Residue replacements in a minibinder against a PBP domain-containing protein

The target is a PBP domain-containing protein from Myxococcota.

Target sequence: MKRRAFLLALAFAPAAAADTPSFVVIIHPKNPYVALDRAFLTDVFLKKTTRWPNGDVVKPIDLAATSPVRERFSSEVLKRSVAAVKSYWQQIIFSGRDVPPPELSSEDDVVKYVLAHPTAIGYVGGATKLGDARPVTIKP

Starting binder sequence: EDILEIFLEILELLYEETGNPAYRNFYNFLYYIYRERREGEVYASDETIIEEFLDFLEIVRRQQ

Predicted starting complex, target first:
Amino acid sequence: MKRRAFLLALAFAPAAAADTPSFVVIIHPKNPYVALDRAFLTDVFLKKTTRWPNGDVVKPIDLAATSPVRERFSSEVLKRSVAAVKSYWQQIIFSGRDVPPPELSSEDDVVKYVLAHPTAIGYVGGATKLGDARPVTIKP
Amino acid sequence: EDILEIFLEILELLYEETGNPAYRNFYNFLYYIYRERREGEVYASDETIIEEFLDFLEIVRRQQ
């Protein structure tokens, strides 16, 4: 009887479901910034910071407001509801100061955008196929 | 038939009629999306754009 194999099989199934991230932040494969502070991600997606540390202009990309993945990203990274983020952008648009990141309707389109733009950053669901896109480690 | 072209025309007329700079600011936002779509970028659906436009009009209505 392979006792180790049975324990691994049980741990694999329930632990994978419990530990699966609700989203993953992705960047272009040539982008070296594979670990980023949560605060930096917040500043990027609210356009309080517009450049990577090397000076390149950041191209943040959002999923549509109705996306459950966007809700989780907004809650966990931005510490804001999607509604609160929308209110933030409505104020900024209304005053003419800036425009929100583009919104894409599918996670596959986010992957395509990130692969097409070396300075882009986006997020997708944990089950989304990344192709050559590189996941980012979020430092609390 | 492009919904963005229709909305841009409406916003231009509303700015002309009211002088309210919010219409011009929202025009610039939608024009950015319109230009990016014409350059082949994948951007928000028409449903998302319609929702944004209606939300904007409600914000302006409440501030008047």

Every structure and binding outcome described here is predicted by computation rather than measured.

Trial 1 applies p.Asn25Asp/p.Tyr32Arg/p.Val42Ala to helix 2 and a loop of the starting binder, which has no reliable placement on the target and thus no assignable contacts. Against this initial working design, the variant is predicted to bind more weakly. It too lacks a settled pose, so contacts cannot explain the decline.

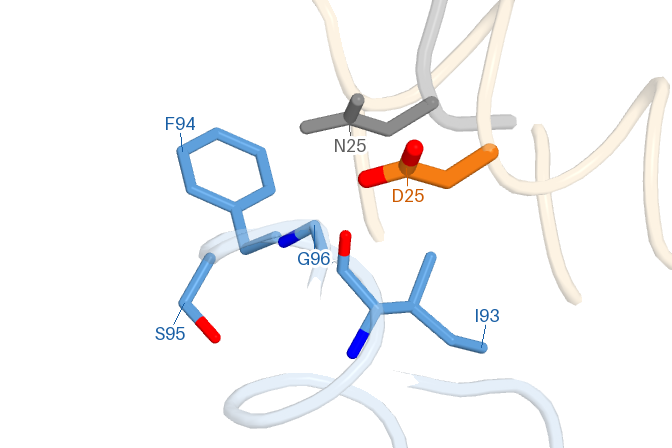
Binder replacement p.Asn25Asp, with the old side chain gray, the new one orange and target Ile93, Phe94, Ser95 and Gly96 blue. Here and below, any dashes link polar atoms that lie close in one sampled model; the discussion ignores those that don't recur across predictions.

Trial 2 makes p.Ala22Arg/p.Asn25Arg/p.Asp55Glu in helices 2 and 3 of the same binder. Predicted affinity turns out lower. Placement remains uncertain, and no single replacement can be blamed.

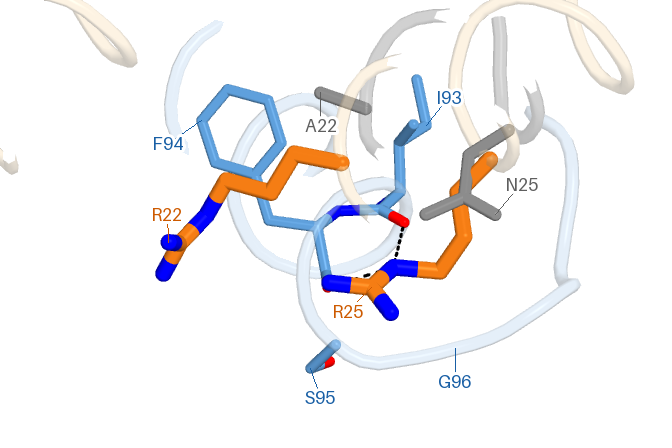
Binder p.Asn25Arg/p.Ala22Arg with target Ile93 to Gly96.

Trial 3 introduces p.Ala22Leu/p.Ala44Met/p.Thr48His/p.Phe56Trp across helix 2, the loop and helix 3. Modelled recognition of the target is poorer than in the working design. The four larger side chains yield no dependable pose.

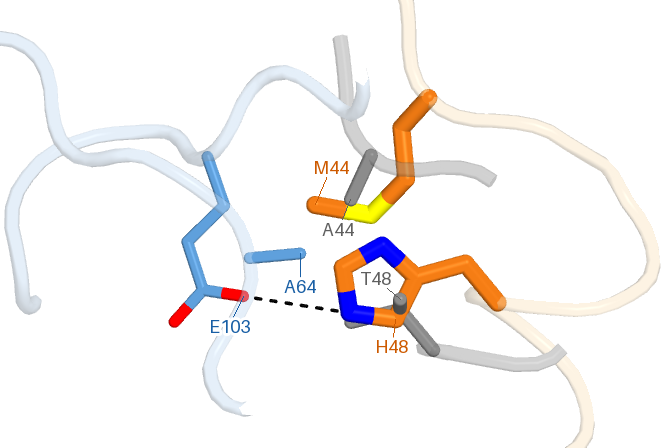
Binder p.Thr48His/p.Ala44Met with target Ala64 and Glu103.

Trial 4, p.Phe29Tyr, adds a hydroxyl to a helix 2 ring. The variant is predicted to bind more tightly and becomes the working design. A defined pose emerges, with Tyr29 against target Ile93, Val99 and Pro100. The ring plausibly covers this hydrophobic patch while its polar tip favors one orientation.

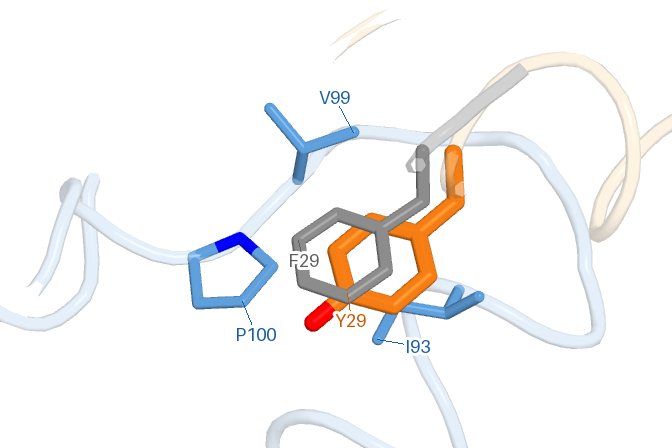
Binder p.Phe29Tyr with target Ile93, Val99 and Pro100.

Trial 5, p.Val42Tyr, changes a loop valine that grazes target Glu103, Leu104, Ser105 and Asp109. Computed affinity turns out about the same, and valine stays. Tyr42 rests on target Pro102 and Glu103, apparently an even exchange of contacts.

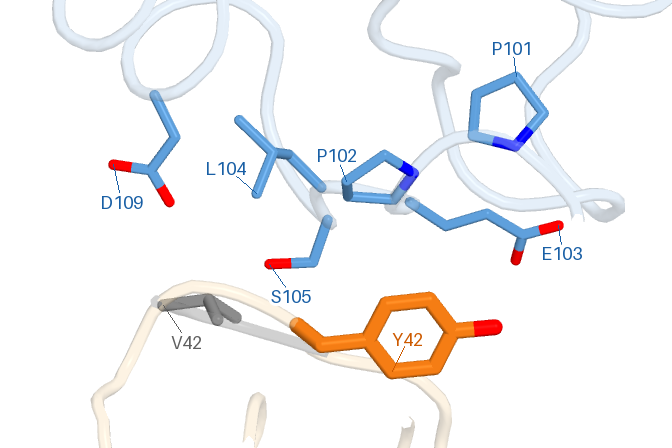
Binder p.Val42Tyr with target Pro101 to Ser105 and Asp109.

Trial 6 makes p.Ala22Ser/p.Phe26Leu/p.Tyr43Asp/p.Val60Asn. Binder Ala22 and, marginally, Val60 meet target Phe94, while Phe26 meets target Ile93 and Tyr43 target Pro102. Predicted recognition is far poorer than in the working design. The pose becomes uncertain, possibly because several contacts lose hydrophobic surface together.

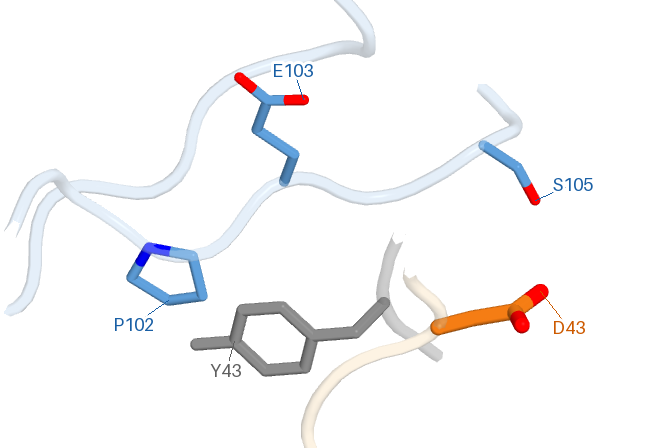
Binder p.Tyr43Asp, superposed on the earlier pose, with target Pro102, Glu103 and Ser105.

Trial 7, p.Glu51Asp, shortens a helix 3 side chain that has no persistent target contact. Relative to the working design, the variant is expected to bind more weakly. Asp51 also lacks a steady partner, yet the binder shifts. Aspartate's lower helix propensity may act indirectly.

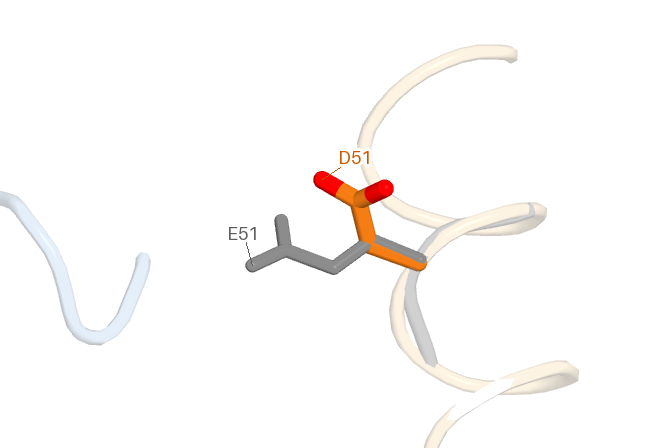
Binder p.Glu51Asp, with the old binder superposed on the new pose.

Trial 8, p.Glu51Trp, puts a large aromatic group at the same position. Predicted affinity turns out lower, and the binder is no longer reliably placed. Glutamate may suit this helix better than either alternative, although direct contacts do not show why.

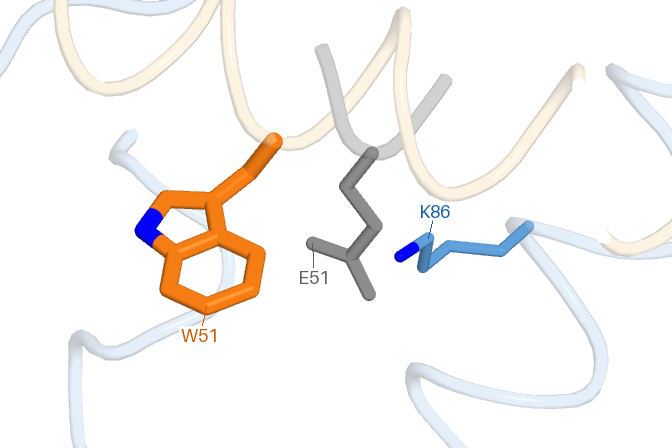
Binder p.Glu51Trp with target Lys86.

Trial 9, p.Asp55Phe, replaces a helix 3 aspartate that forms a salt bridge with target Lys86. Modelled recognition is poorer than in the working design. No clear pose remains, plausibly because phenylalanine cannot pair with the lysine's charge.

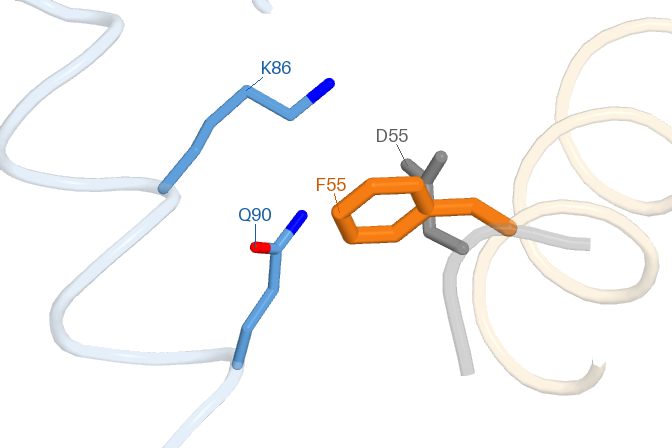
Binder p.Asp55Phe with target Lys86 and Gln90.

Trial 10 combines p.Val42Tyr/p.Tyr43Gln/p.Ile59Phe. Beforehand, Val42 skims the target around Glu103, Tyr43 lies on target Pro102, and Ile59 in helix 3 meets target Gln90 and Phe94. The variant is predicted to bind more tightly and is carried forward. Tyr42 contacts target Glu103, and Phe59 target Phe94. Gln43 pairs its backbone with that of target Glu103, lies against Leu104 and hydrogen-bonds to Ser105 and Asp109. This polar network is a likely contributor, though its effect is not isolated.

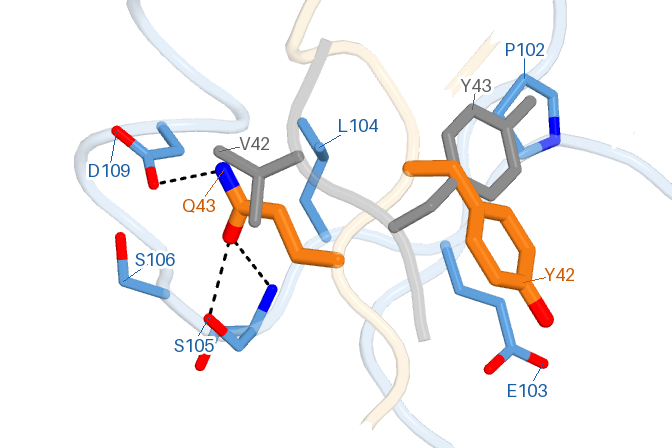
Binder p.Tyr43Gln/p.Val42Tyr with target Pro102 to Ser106 and Asp109.

Trial 11, p.Leu11Ala, trims a helix 1 residue with no lasting target contact. Computed affinity turns out higher, and the replacement is kept. Ala11 stays off the interface, but binder Ala22, Phe56 and Phe59 gain contacts with target Phe94, Ile93 and Gln90, respectively. Binder Asn25 loses target Ser95, and Phe26 loses target Ile93. The smaller side chain may let the helices settle differently.

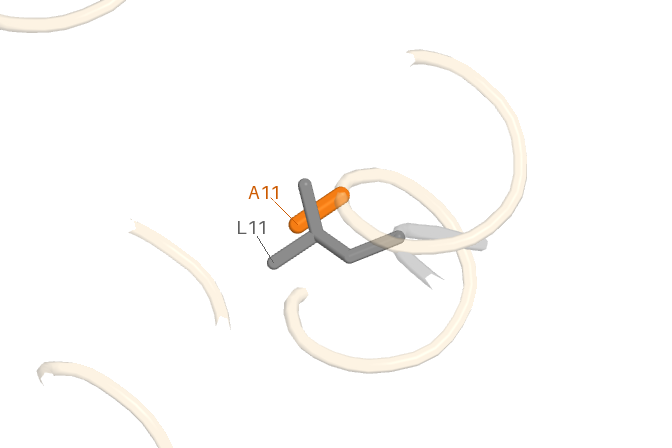
Binder p.Leu11Ala, with no target residue near enough to draw.

Trial 12 makes p.Tyr29Asp/p.Gln43Tyr/p.Glu51Trp/p.Phe59His. Tyr29 covers the target's Ile93 patch, Gln43 bonds to target Glu103 and Ser105, Glu51 grazes target Lys86, and Phe59 meets target Gln90, Gln91 and Phe94. Predicted recognition is far poorer than in the working design, with no dependable pose. Placing a charge on a hydrophobic patch and removing the loop's amide could both contribute.

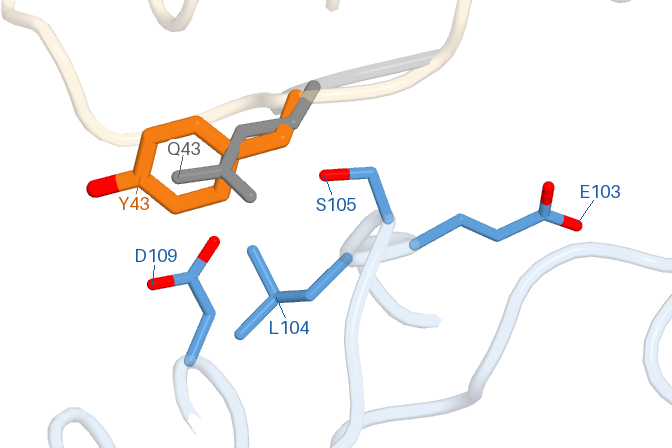
Binder p.Gln43Tyr, superposed on the earlier pose, with target Glu103 to Ser105 and Asp109.

Trial 13, p.Ala44Thr, alters a loop alanine in light contact with target Glu103. Against the working design, the variant is predicted to bind much more weakly. Thr44 keeps that contact, but the losses include binder Gln43's backbone bond to target Glu103 and binder Glu41's contact with target Tyr113. A branched side chain may distort the loop.

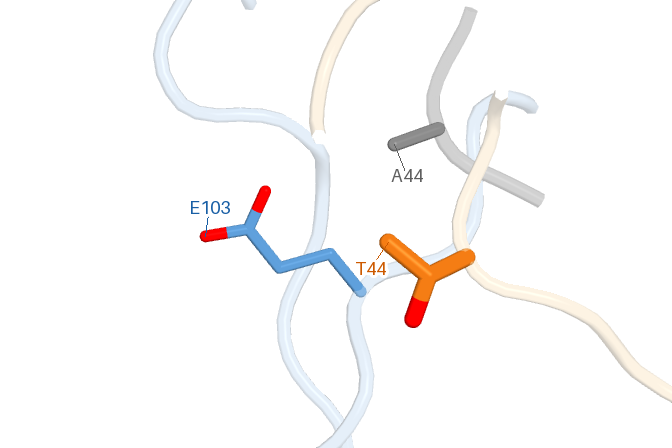
Binder p.Ala44Thr with target Glu103.

Trial 14 replaces the same alanine through p.Ala44Tyr. Modelled affinity turns out far lower. Tyr44 only brushes target Pro102 and Glu103. Binder Tyr42 gains contacts with target Ile61, Leu104 and Tyr113, but binder Glu41 and Gln43 again lose interactions. Both results suggest that this loop arrangement needs a small residue at position 44.

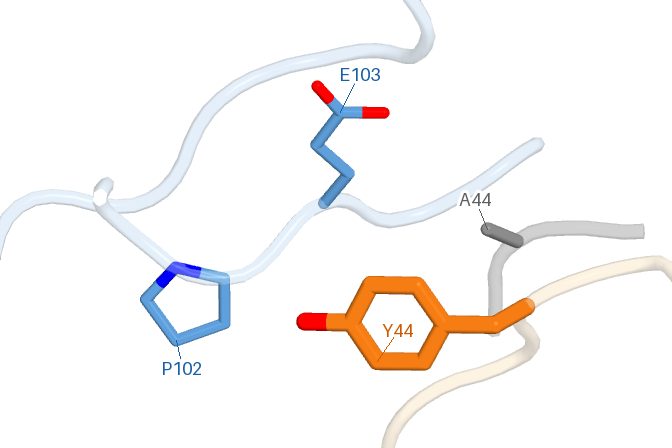
Binder p.Ala44Tyr with target Pro102 and Glu103.

Trial 15, p.Ala22Gly, removes a helix 2 methyl group that sits against target Phe94. Predicted recognition improves over the working design, and glycine is retained. Gly22 has only a glancing contact with that ring. It may leave the ring more room, but no added contact explains the gain.

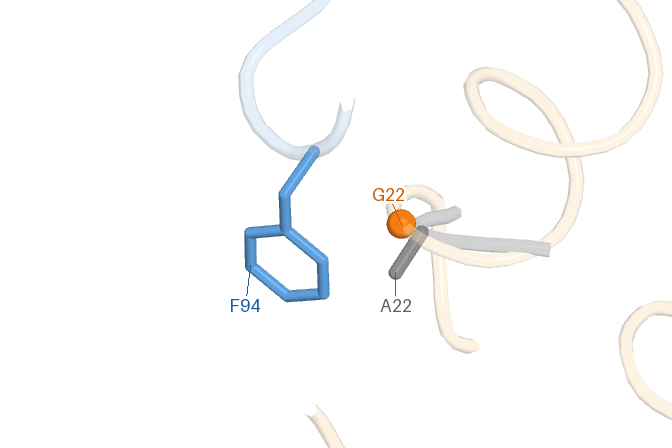
Binder p.Ala22Gly with target Phe94.

Trial 16 introduces p.Asn28Lys/p.Glu36Ala/p.Glu39Arg/p.Glu58Ala in helices 2 and 3. Of these, only Glu36 reaches the target, just touching its Pro102. The variant is expected to bind more tightly and becomes the working design. None of the new residues makes a steady contact, but binder Glu41 gains a backbone hydrogen bond with target Glu103. Reduced negative charge may ease the approach to this acidic stretch.

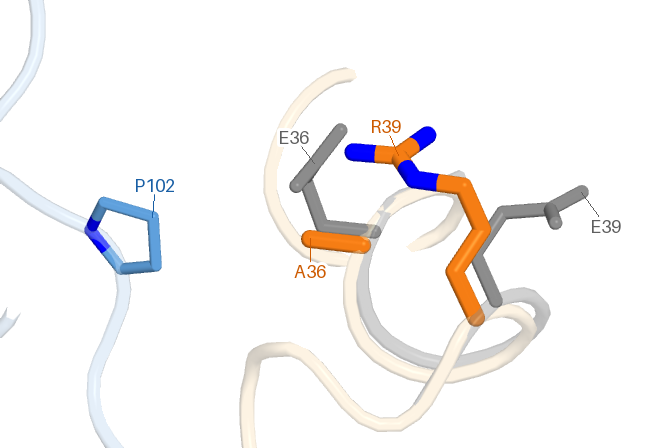
Binder p.Glu36Ala/p.Glu39Arg with target Pro102.

Trial 17 makes p.Tyr29Ile/p.Tyr42Arg/p.Gln43Leu/p.Glu52Asp. Tyr29 occupies its hydrophobic patch, Tyr42 meets target Glu103, Gln43 bonds to target Glu103, Ser105 and Asp109, and binder Glu52 in helix 3 has no regular partner. Computed affinity turns out far lower. Ile29 keeps the patch, and Arg42 and Asp52 form salt bridges with target Asp109 and Lys86, respectively. However, Leu43 meets target Pro102 and Leu104 without hydrogen bonds, Asp52 approaches the like-charged target Glu103, and binder Glu41 loses its contacts. The new charge pairs apparently cannot offset the disrupted loop.

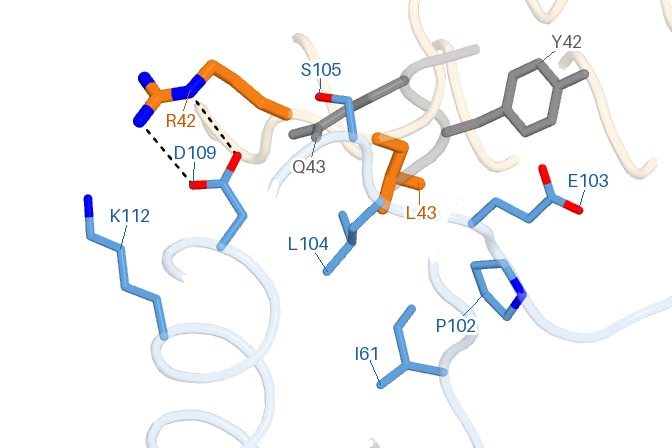
Binder p.Gln43Leu/p.Tyr42Arg with target Ile61, Pro102 to Ser105, Asp109 and Lys112.

Trial 18, p.Asn25Phe, changes a helix 2 asparagine that hydrogen-bonds to the backbone of target Phe94 and rests on Gly96. Predicted recognition is far poorer than in the working design. Phe25 lies across target Phe94, Ser95 and Gly96 without that bond, and binder Gln63 loses contact with target Phe94. This stretch of backbone seems to prefer a compact, neutral amide.

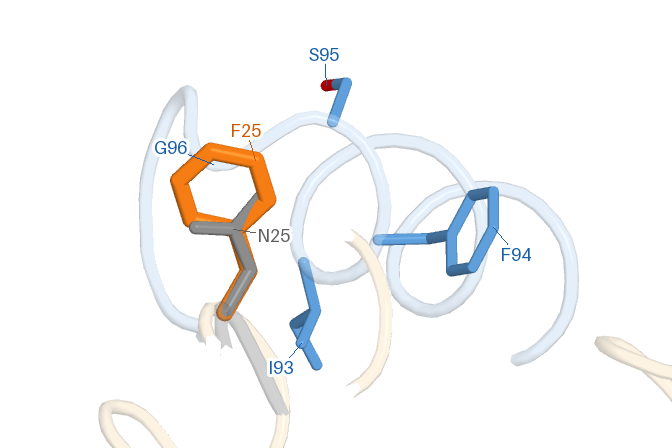
Binder p.Asn25Phe with target Ile93 to Gly96.

The best design overall comes from trial 16 and is predicted to bind far better than the start, with a confidently modelled interface. It accumulates the replacements of trials 4, 10, 11, 15 and 16.

Final binder sequence: EDILEIFLEIAELLYEETGNPGYRNFYKYLYYIYRARRRGEYQASDETIIEEFLDFLAFVRRQQ

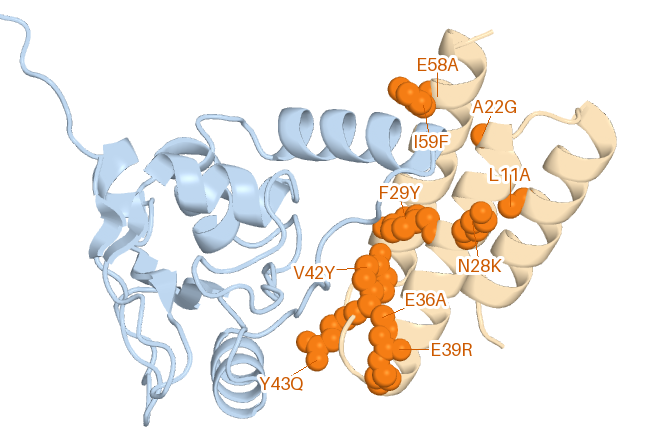
The final complex, with the target pale blue, the binder pale orange and side chains that differ from the start as orange spheres.

The predictions favor a binder that combines hydrophobic coverage with a hydrogen-bonded loop. Aromatic Tyr29 covers target Ile93, Val99 and Pro100, assisted by binder Tyr32. In helix 3, nonpolar Phe56, Phe59 and Val60 join Gln63 around target Phe94, whose backbone bonds to the amide of binder Asn25. In the binder's loop, Glu41 and Gln43 pair with the backbone of target Glu103, Tyr42 lies against that residue, and the Gln43 amide suits target Ser105 and Asp109.

The models also favor small residues at binder positions 11, 22 and 44, retention of Glu51 and Asp55, and possibly less negative charge elsewhere on the helices. They disfavor added bulk at position 44 and hydrophobic side chains in place of the polar partners at positions 25, 55 and probably 43.